# Changing a minibinder against a DUF4124 domain-containing protein

The target was a DUF4124 domain-containing protein from Pseudomonadota.

Target sequence: MKLPTLLLVNALAGFASLSFAADDPRCLAEYKAEEARIMRDAGQAAKTNPPGRDLKAQQQIMTPVHDALKAASEKAENCNREARAAAYRDNRAAIDLRTRQCTEKADRQLDELRKRSGGRAELSRDEQIARRSGEDRILDERMDCLRKVQ

Starting binder: SILAQILLQFLDHLIRRRRLLGSDRSPAERQYRKLIENGSRGVDEDEVREFRSDLPDEELREDFELFFGPFF

The two are predicted to dock like this:
Amino acid sequence: MKLPTLLLVNALAGFASLSFAADDPRCLAEYKAEEARIMRDAGQAAKTNPPGRDLKAQQQIMTPVHDALKAASEKAENCNREARAAAYRDNRAAIDLRTRQCTEKADRQLDELRKRSGGRAELSRDEQIARRSGEDRILDERMDCLRKVQ
Amino acid sequence: SILAQILLQFLDHLIRRRRLLGSDRSPAERQYRKLIENGSRGVDEDEVREFRSDLPDEELREDFELFFGPFF
């Protein structure tokens, strides 16, 4: 029985596409404000008690700063995830359509890029590098498109 | 090395920040992967200075200077 397997694969592909739903401007604003506060406080602390050229001292000062920045980014990611879940519940059909549009555009661009590379079994080193660079750009554009889905 | 560890912290921050803000993250991810692959070689101050000079904007250079301090 082959049909149940194909349906499962399609369902998983749909869930993977959902993970790239648009960012919430409120979540981003809160992240930028928190980032700025963390960096300002760290800059003031460094002015009050400079570590000098001691790399170990610098690392000890910056490790908790990095931990705070990491926590702020994780909080923003959770904020976006919650906003995406709420938006998806409210607007599933439109979000699925926009997600498909982003994916299909990237697939068409990848197909065109691969056709221009000749589809040959052998590519020169320069051709391989150029093809990968183009593929990376297309995938970055897909990610940006998906971030705007909402 | 300690310098490599600071660089990894900075690259982690750049990758996380760019994931949220939607800017191009490919260069930072490539540098992070390159550093991991070359881990046993470490990194020296001249390599870090060159990396600093390649940063694309002033905000990132300010963040760099906070992470690395007066060494550069």

Every structure and binding outcome here was predicted by computation, and none was measured.

## Ile2→Val + Ile6→Leu

We begin in the binder's first helix, where Ile2→Val + Ile6→Leu left predicted binding about unchanged. Valine kept isoleucine's contacts with target Leu55, Lys56 and Gln59, while Leu6 stayed against Gln59 and also reached Met62. Neither change was kept.

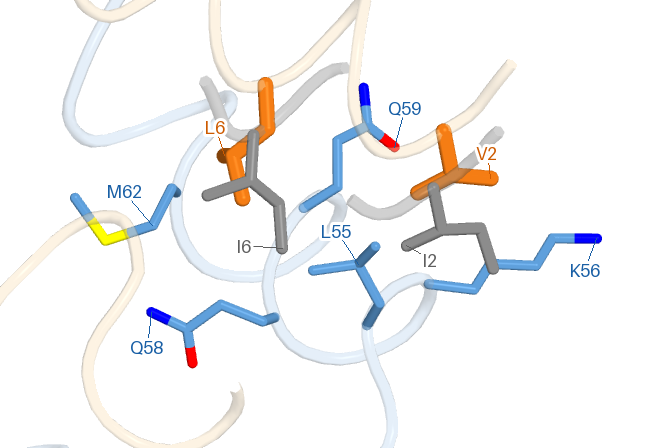
Ile2→Val + Ile6→Leu, with old side chains gray, new ones orange, and target Leu55, Lys56, Gln58, Gln59 and Met62 blue. Throughout, dashed lines are the polar contacts of just the one model drawn; the text follows the consensus of the predictions, so the two can differ.

## Phe67→Val

With Phe67→Val, in the binder's fourth helix, computed binding went down sharply. Phenylalanine had rested against target Met62 and Leu69 and made a backbone hydrogen bond to Gln58. Valine held no lasting contact, and the binder shifted, probably because this side chain was too short for that hydrophobic patch.

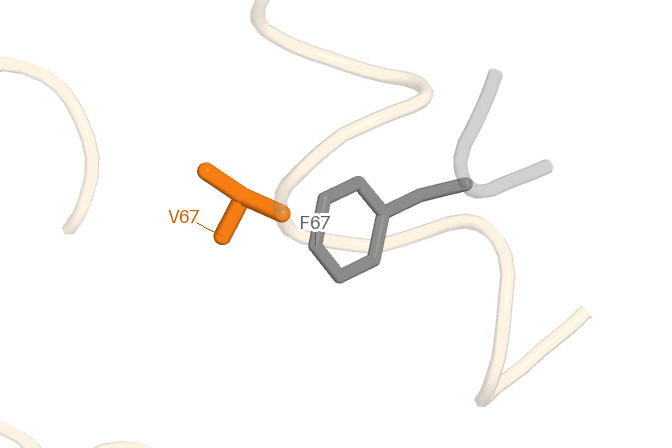
Phe67→Val, with the old binder overlaid on the new pose.

## Asp12→Tyr + Glu45→Leu

The design with Asp12→Tyr + Glu45→Leu was far inferior by the score. Binder Asp12 had hydrogen-bonded to target His66, whereas Glu45, in the binder's third helix, had no regular partner. The binder could no longer be placed reliably. Disturbing the His66 contact was a plausible cause, but the pair left that unsettled.

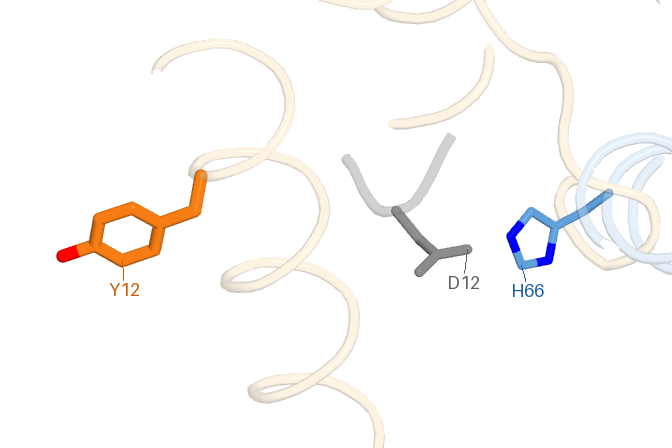
Asp12→Tyr beside target His66, with the variant overlaid on the earlier pose.

## Ile2→Gln

Ile2→Gln made little difference to computed binding. Glutamine still lay against target Leu55 and Lys56, though it lost Gln59, suggesting that this end of the binder tolerated a polar side chain.

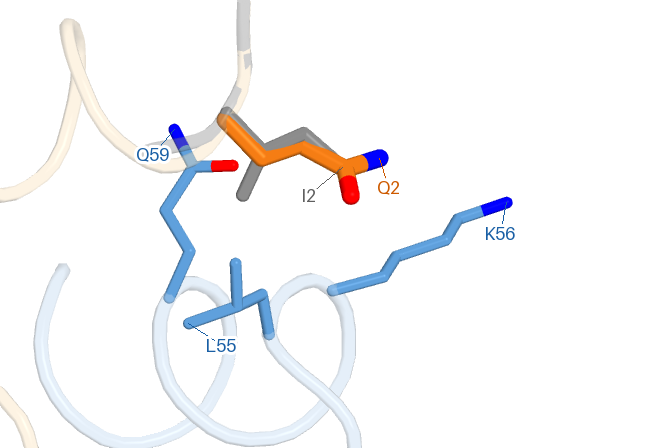
Ile2→Gln with target Leu55, Lys56 and Gln59.

## Arg17→Phe

Arg17→Phe was predicted to impair binding severely. This first-helix arginine had formed a salt bridge with target Glu35, and with phenylalanine no dependable complex emerged. An uncharged ring cannot replace that pairing, which may have mattered all the more because binder Glu59 and Asp63 also brought negative charge near Glu35.

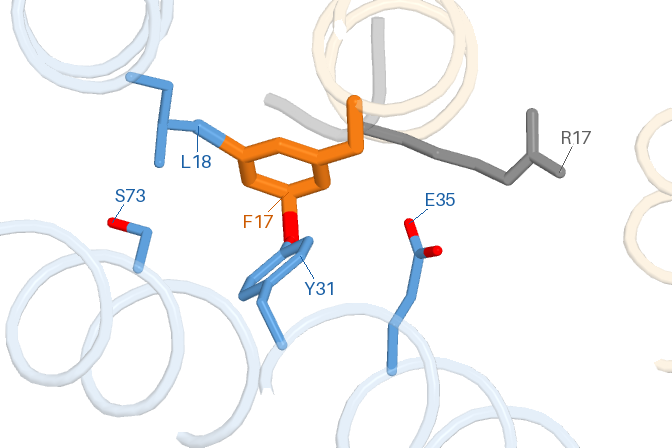
Arg17→Phe with target Leu18, Tyr31, Glu35 and Ser73.

## Glu45→Gln + Leu66→Phe

Predicted binding was reduced by Glu45→Gln + Leu66→Phe. Binder position 45 had no lasting target contact before or after. In the fourth helix, Leu66 had nestled against target Met39, Ala42 and Met62; phenylalanine exchanged Met62 for Gly43, and the binder moved. The ring may have been too bulky, although this design alone could not separate the changes.

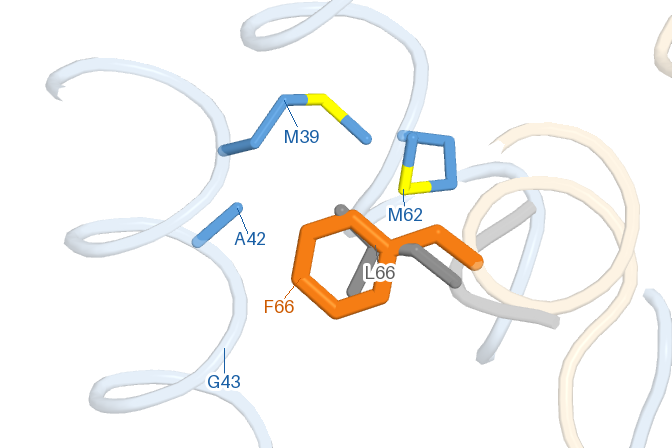
Leu66→Phe with target Met39, Ala42, Gly43 and Met62.

## Glu45→Gln

Now take Glu45→Gln alone: predicted binding was essentially unchanged. Neither side chain engaged the target, which pointed to Leu66→Phe as the cause of the previous loss. The starting binder remained the parent sequence.

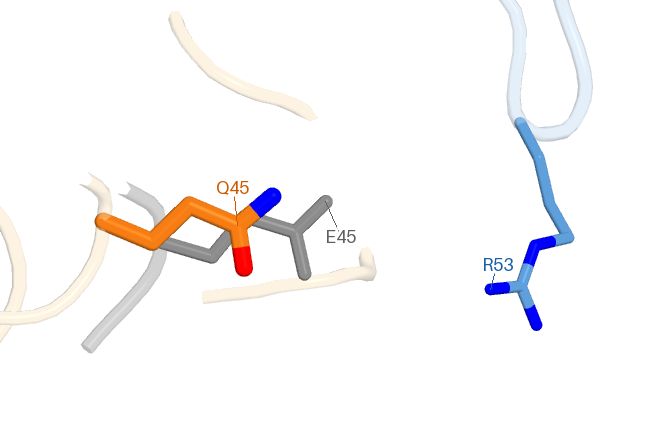
Glu45→Gln with target Arg53.

## Leu14→Val + Pro70→Asp

With Leu14→Val + Pro70→Asp, computed binding went up. Binder position 14, in the first helix, had no steady partner on the target either way. In the binder's tail, Pro70 had touched target Gly52 and made a backbone hydrogen bond to Arg53, whereas aspartate only grazed them. The contacts did not explain the gain, and neither change could be credited alone. Both entered the parent sequence.

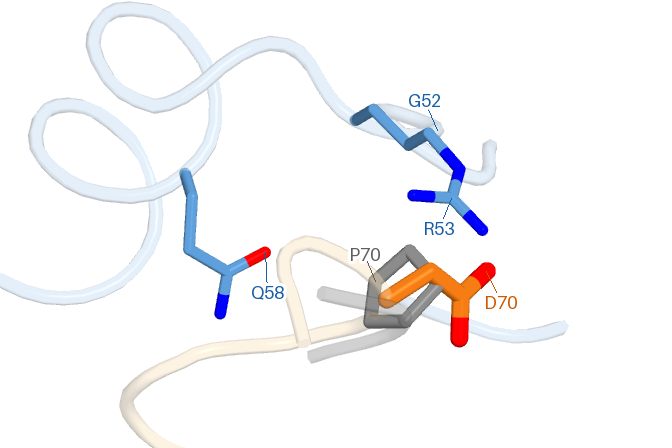
Pro70→Asp with target Gly52, Arg53 and Gln58.

## Phe67→Met

Phe67→Met was inferior to the new parent sequence by the score. Methionine kept target Met62 and reached Met39, but lost Leu69 and the backbone hydrogen bond to Gln58 as the binder shifted. Recall that valine had fared worse still. A long, flexible side chain apparently replaced part of the ring's packing.

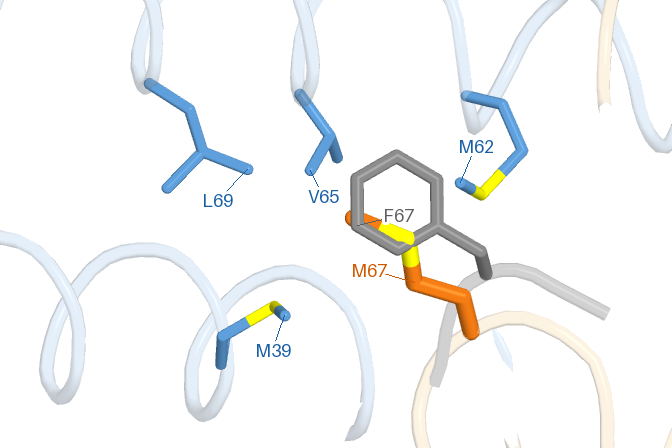
Phe67→Met with target Met39, Met62, Val65 and Leu69, the old binder overlaid on the new pose.

## Asp12→Pro

Predicted binding was greatly reduced by Asp12→Pro. The change removed the side chain that bonded to target His66, and the binder's placement became uncertain. Proline also lacks the backbone hydrogen a helix needs, so a lost contact, a distorted helix or both could have been responsible.

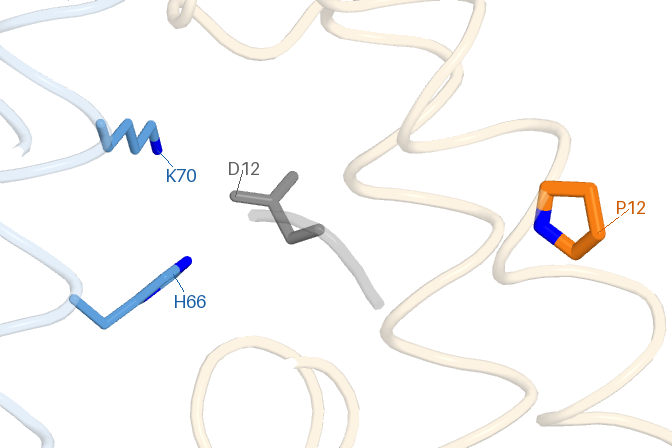
Asp12→Pro with target His66 and Lys70, the variant overlaid on the earlier pose.

## Gln9→Arg

Gln9→Arg, a helical turn earlier, was predicted to improve binding. Glutamine had hydrogen-bonded to target Thr63 and leaned on His66. Arginine lay against both, hydrogen-bonded to His66 and added a salt bridge with target Asp67. Its reach and positive charge probably suited that acidic neighbour, and Arg9 joined the parent sequence.

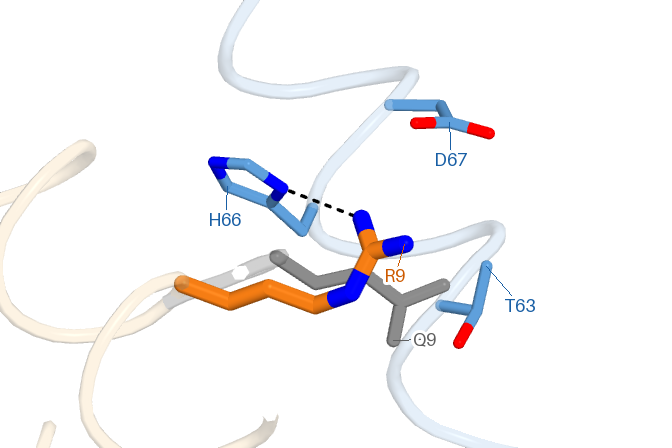
Gln9→Arg with target Thr63, His66 and Asp67.

## Ile2→Val

Ile2→Val, this time alone, left computed binding about level. The smaller side chain again covered target Leu55, Lys56 and Gln59, so isoleucine's extra carbon seemed dispensable. The parent sequence retained Ile2.

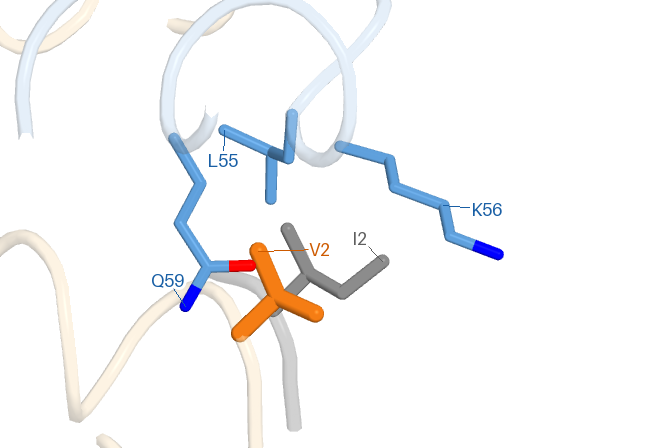
Ile2→Val with target Leu55, Lys56 and Gln59.

## Leu60→Glu

The Leu60→Glu design was superior by the score and became the parent sequence. Neither residue at this fourth-helix position made lasting contact with the target. Elsewhere, binder His13 lost contact with target Glu35 and Met39, and binder Arg17 approached the similarly charged target Lys32. None of this explained the gain, which may have been indirect.

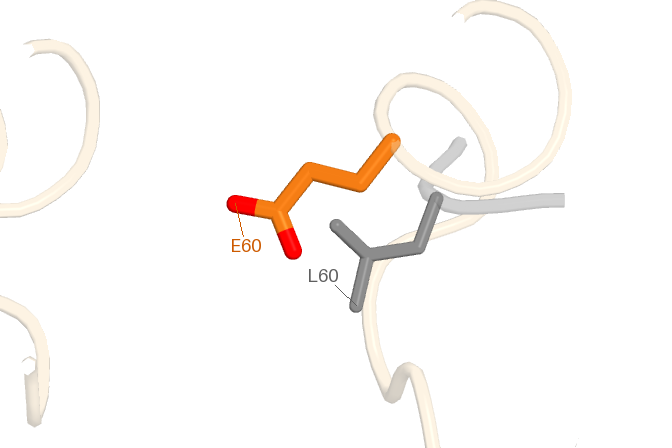
Leu60→Glu in the binder.

## Leu20→Phe

Computed binding went down steeply with Leu20→Phe. Late in the first helix, leucine had fitted against target Tyr31, Ser73 and Ala76. Phenylalanine gave no trustworthy arrangement of the two proteins. Since both side chains are hydrophobic, size or shape was the likely problem.

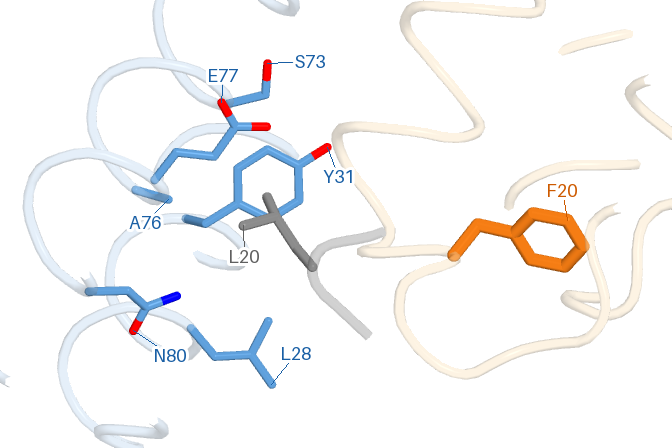
Leu20→Phe near target Tyr31, Ser73 and Ala76, the variant overlaid on the earlier pose.

## Gly69→Thr

Gly69→Thr, in the binder's tail, was predicted to impair binding greatly. Glycine had only brushed target Gln58. Threonine made a backbone hydrogen bond to it, but the binder moved and its Leu66 lost its own bond to Gln58. Perhaps the tail needed glycine's small size or backbone freedom.

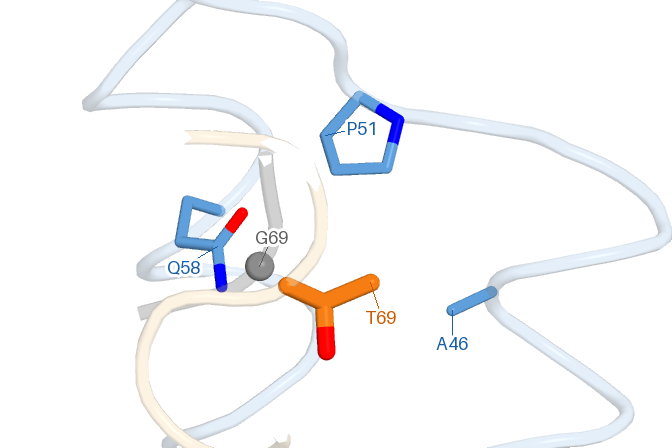
Gly69→Thr with target Ala46, Pro51 and Gln58, the old binder overlaid on the new pose.

## Leu66→Ile

Predicted binding was about unchanged by Leu66→Ile, which was not kept. Isoleucine retained target Met39 and the backbone hydrogen bond to Gln58 while giving up Ala42 and Met62. So losing Met62 alone probably did not explain the earlier phenylalanine result; bulk seemed likelier.

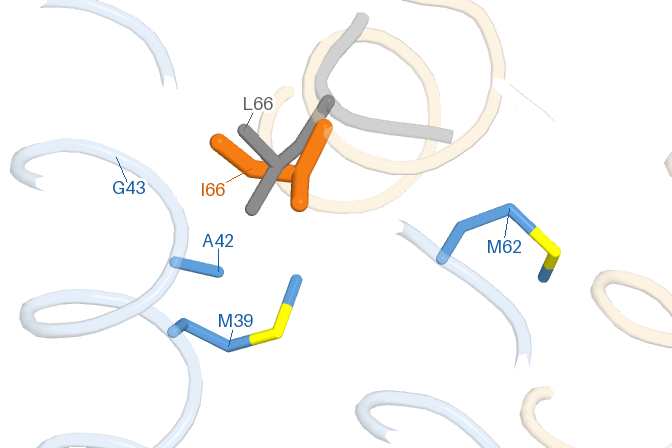
Leu66→Ile with target Met39, Ala42, Gly43 and Met62.

## Arg19→Asp

Arg19→Asp was roughly equal to the parent sequence by the score and was not carried forward. It replaced a first-helix salt bridge to target Glu77 with two neighbouring negative charges. Compare that with binder Arg17: the modelled salt bridges apparently differed widely in importance.

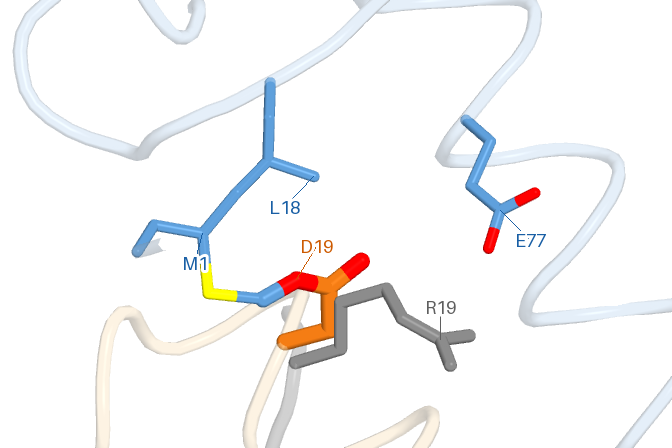
Arg19→Asp with target Met1, Leu18 and Glu77.

## Ile2→Ala

With Ile2→Ala, computed binding held about steady, and the parent sequence stayed as it was. Even alanine touched target Leu55 and Lys56, and losing Gln59 had little apparent cost.

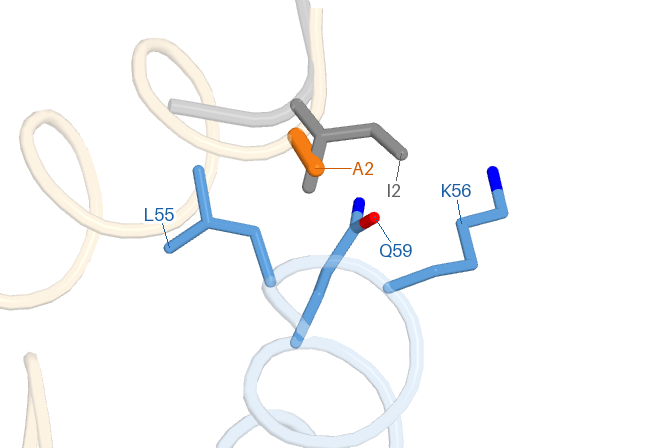
Ile2→Ala with target Leu55, Lys56 and Gln59.

## Gln9→Arg + Leu14→Val + Leu60→Glu + Pro70→Asp

The best design overall carried these four changes. It was far superior to the start by the score, with a confidently predicted interface.

Final binder: SILAQILLRFLDHVIRRRRLLGSDRSPAERQYRKLIENGSRGVDEDEVREFRSDLPDEEEREDFELFFGDFF

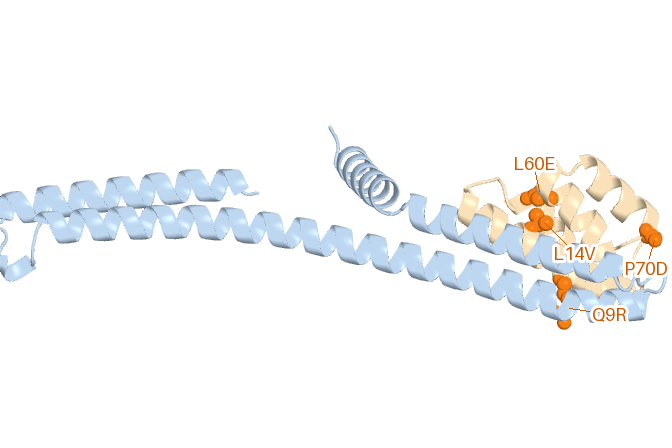
The final complex, with the target pale blue, the binder pale orange and the changed side chains as orange spheres.

So what did this target want? Along the binder's first helix, the predictions favored arginine at 9 for target His66 and Asp67, aspartate at 12 for His66, arginine at 17 for Glu35, and leucine at 20 against Tyr31, Ser73 and Ala76. In the fourth helix, they favored leucine or isoleucine at 66 against target Met39, and phenylalanine at 67 across Met62 and Leu69. They also preferred binder Glu60, and Val14 together with Asp70, for reasons the contacts left open.

Binder position 2 accepted varied side chains, and position 19 tolerated a charge reversal. The predictions argued against phenylalanine at 17, 20 and probably 66, proline at 12, smaller nonaromatic residues at 67, and threonine in place of Gly69.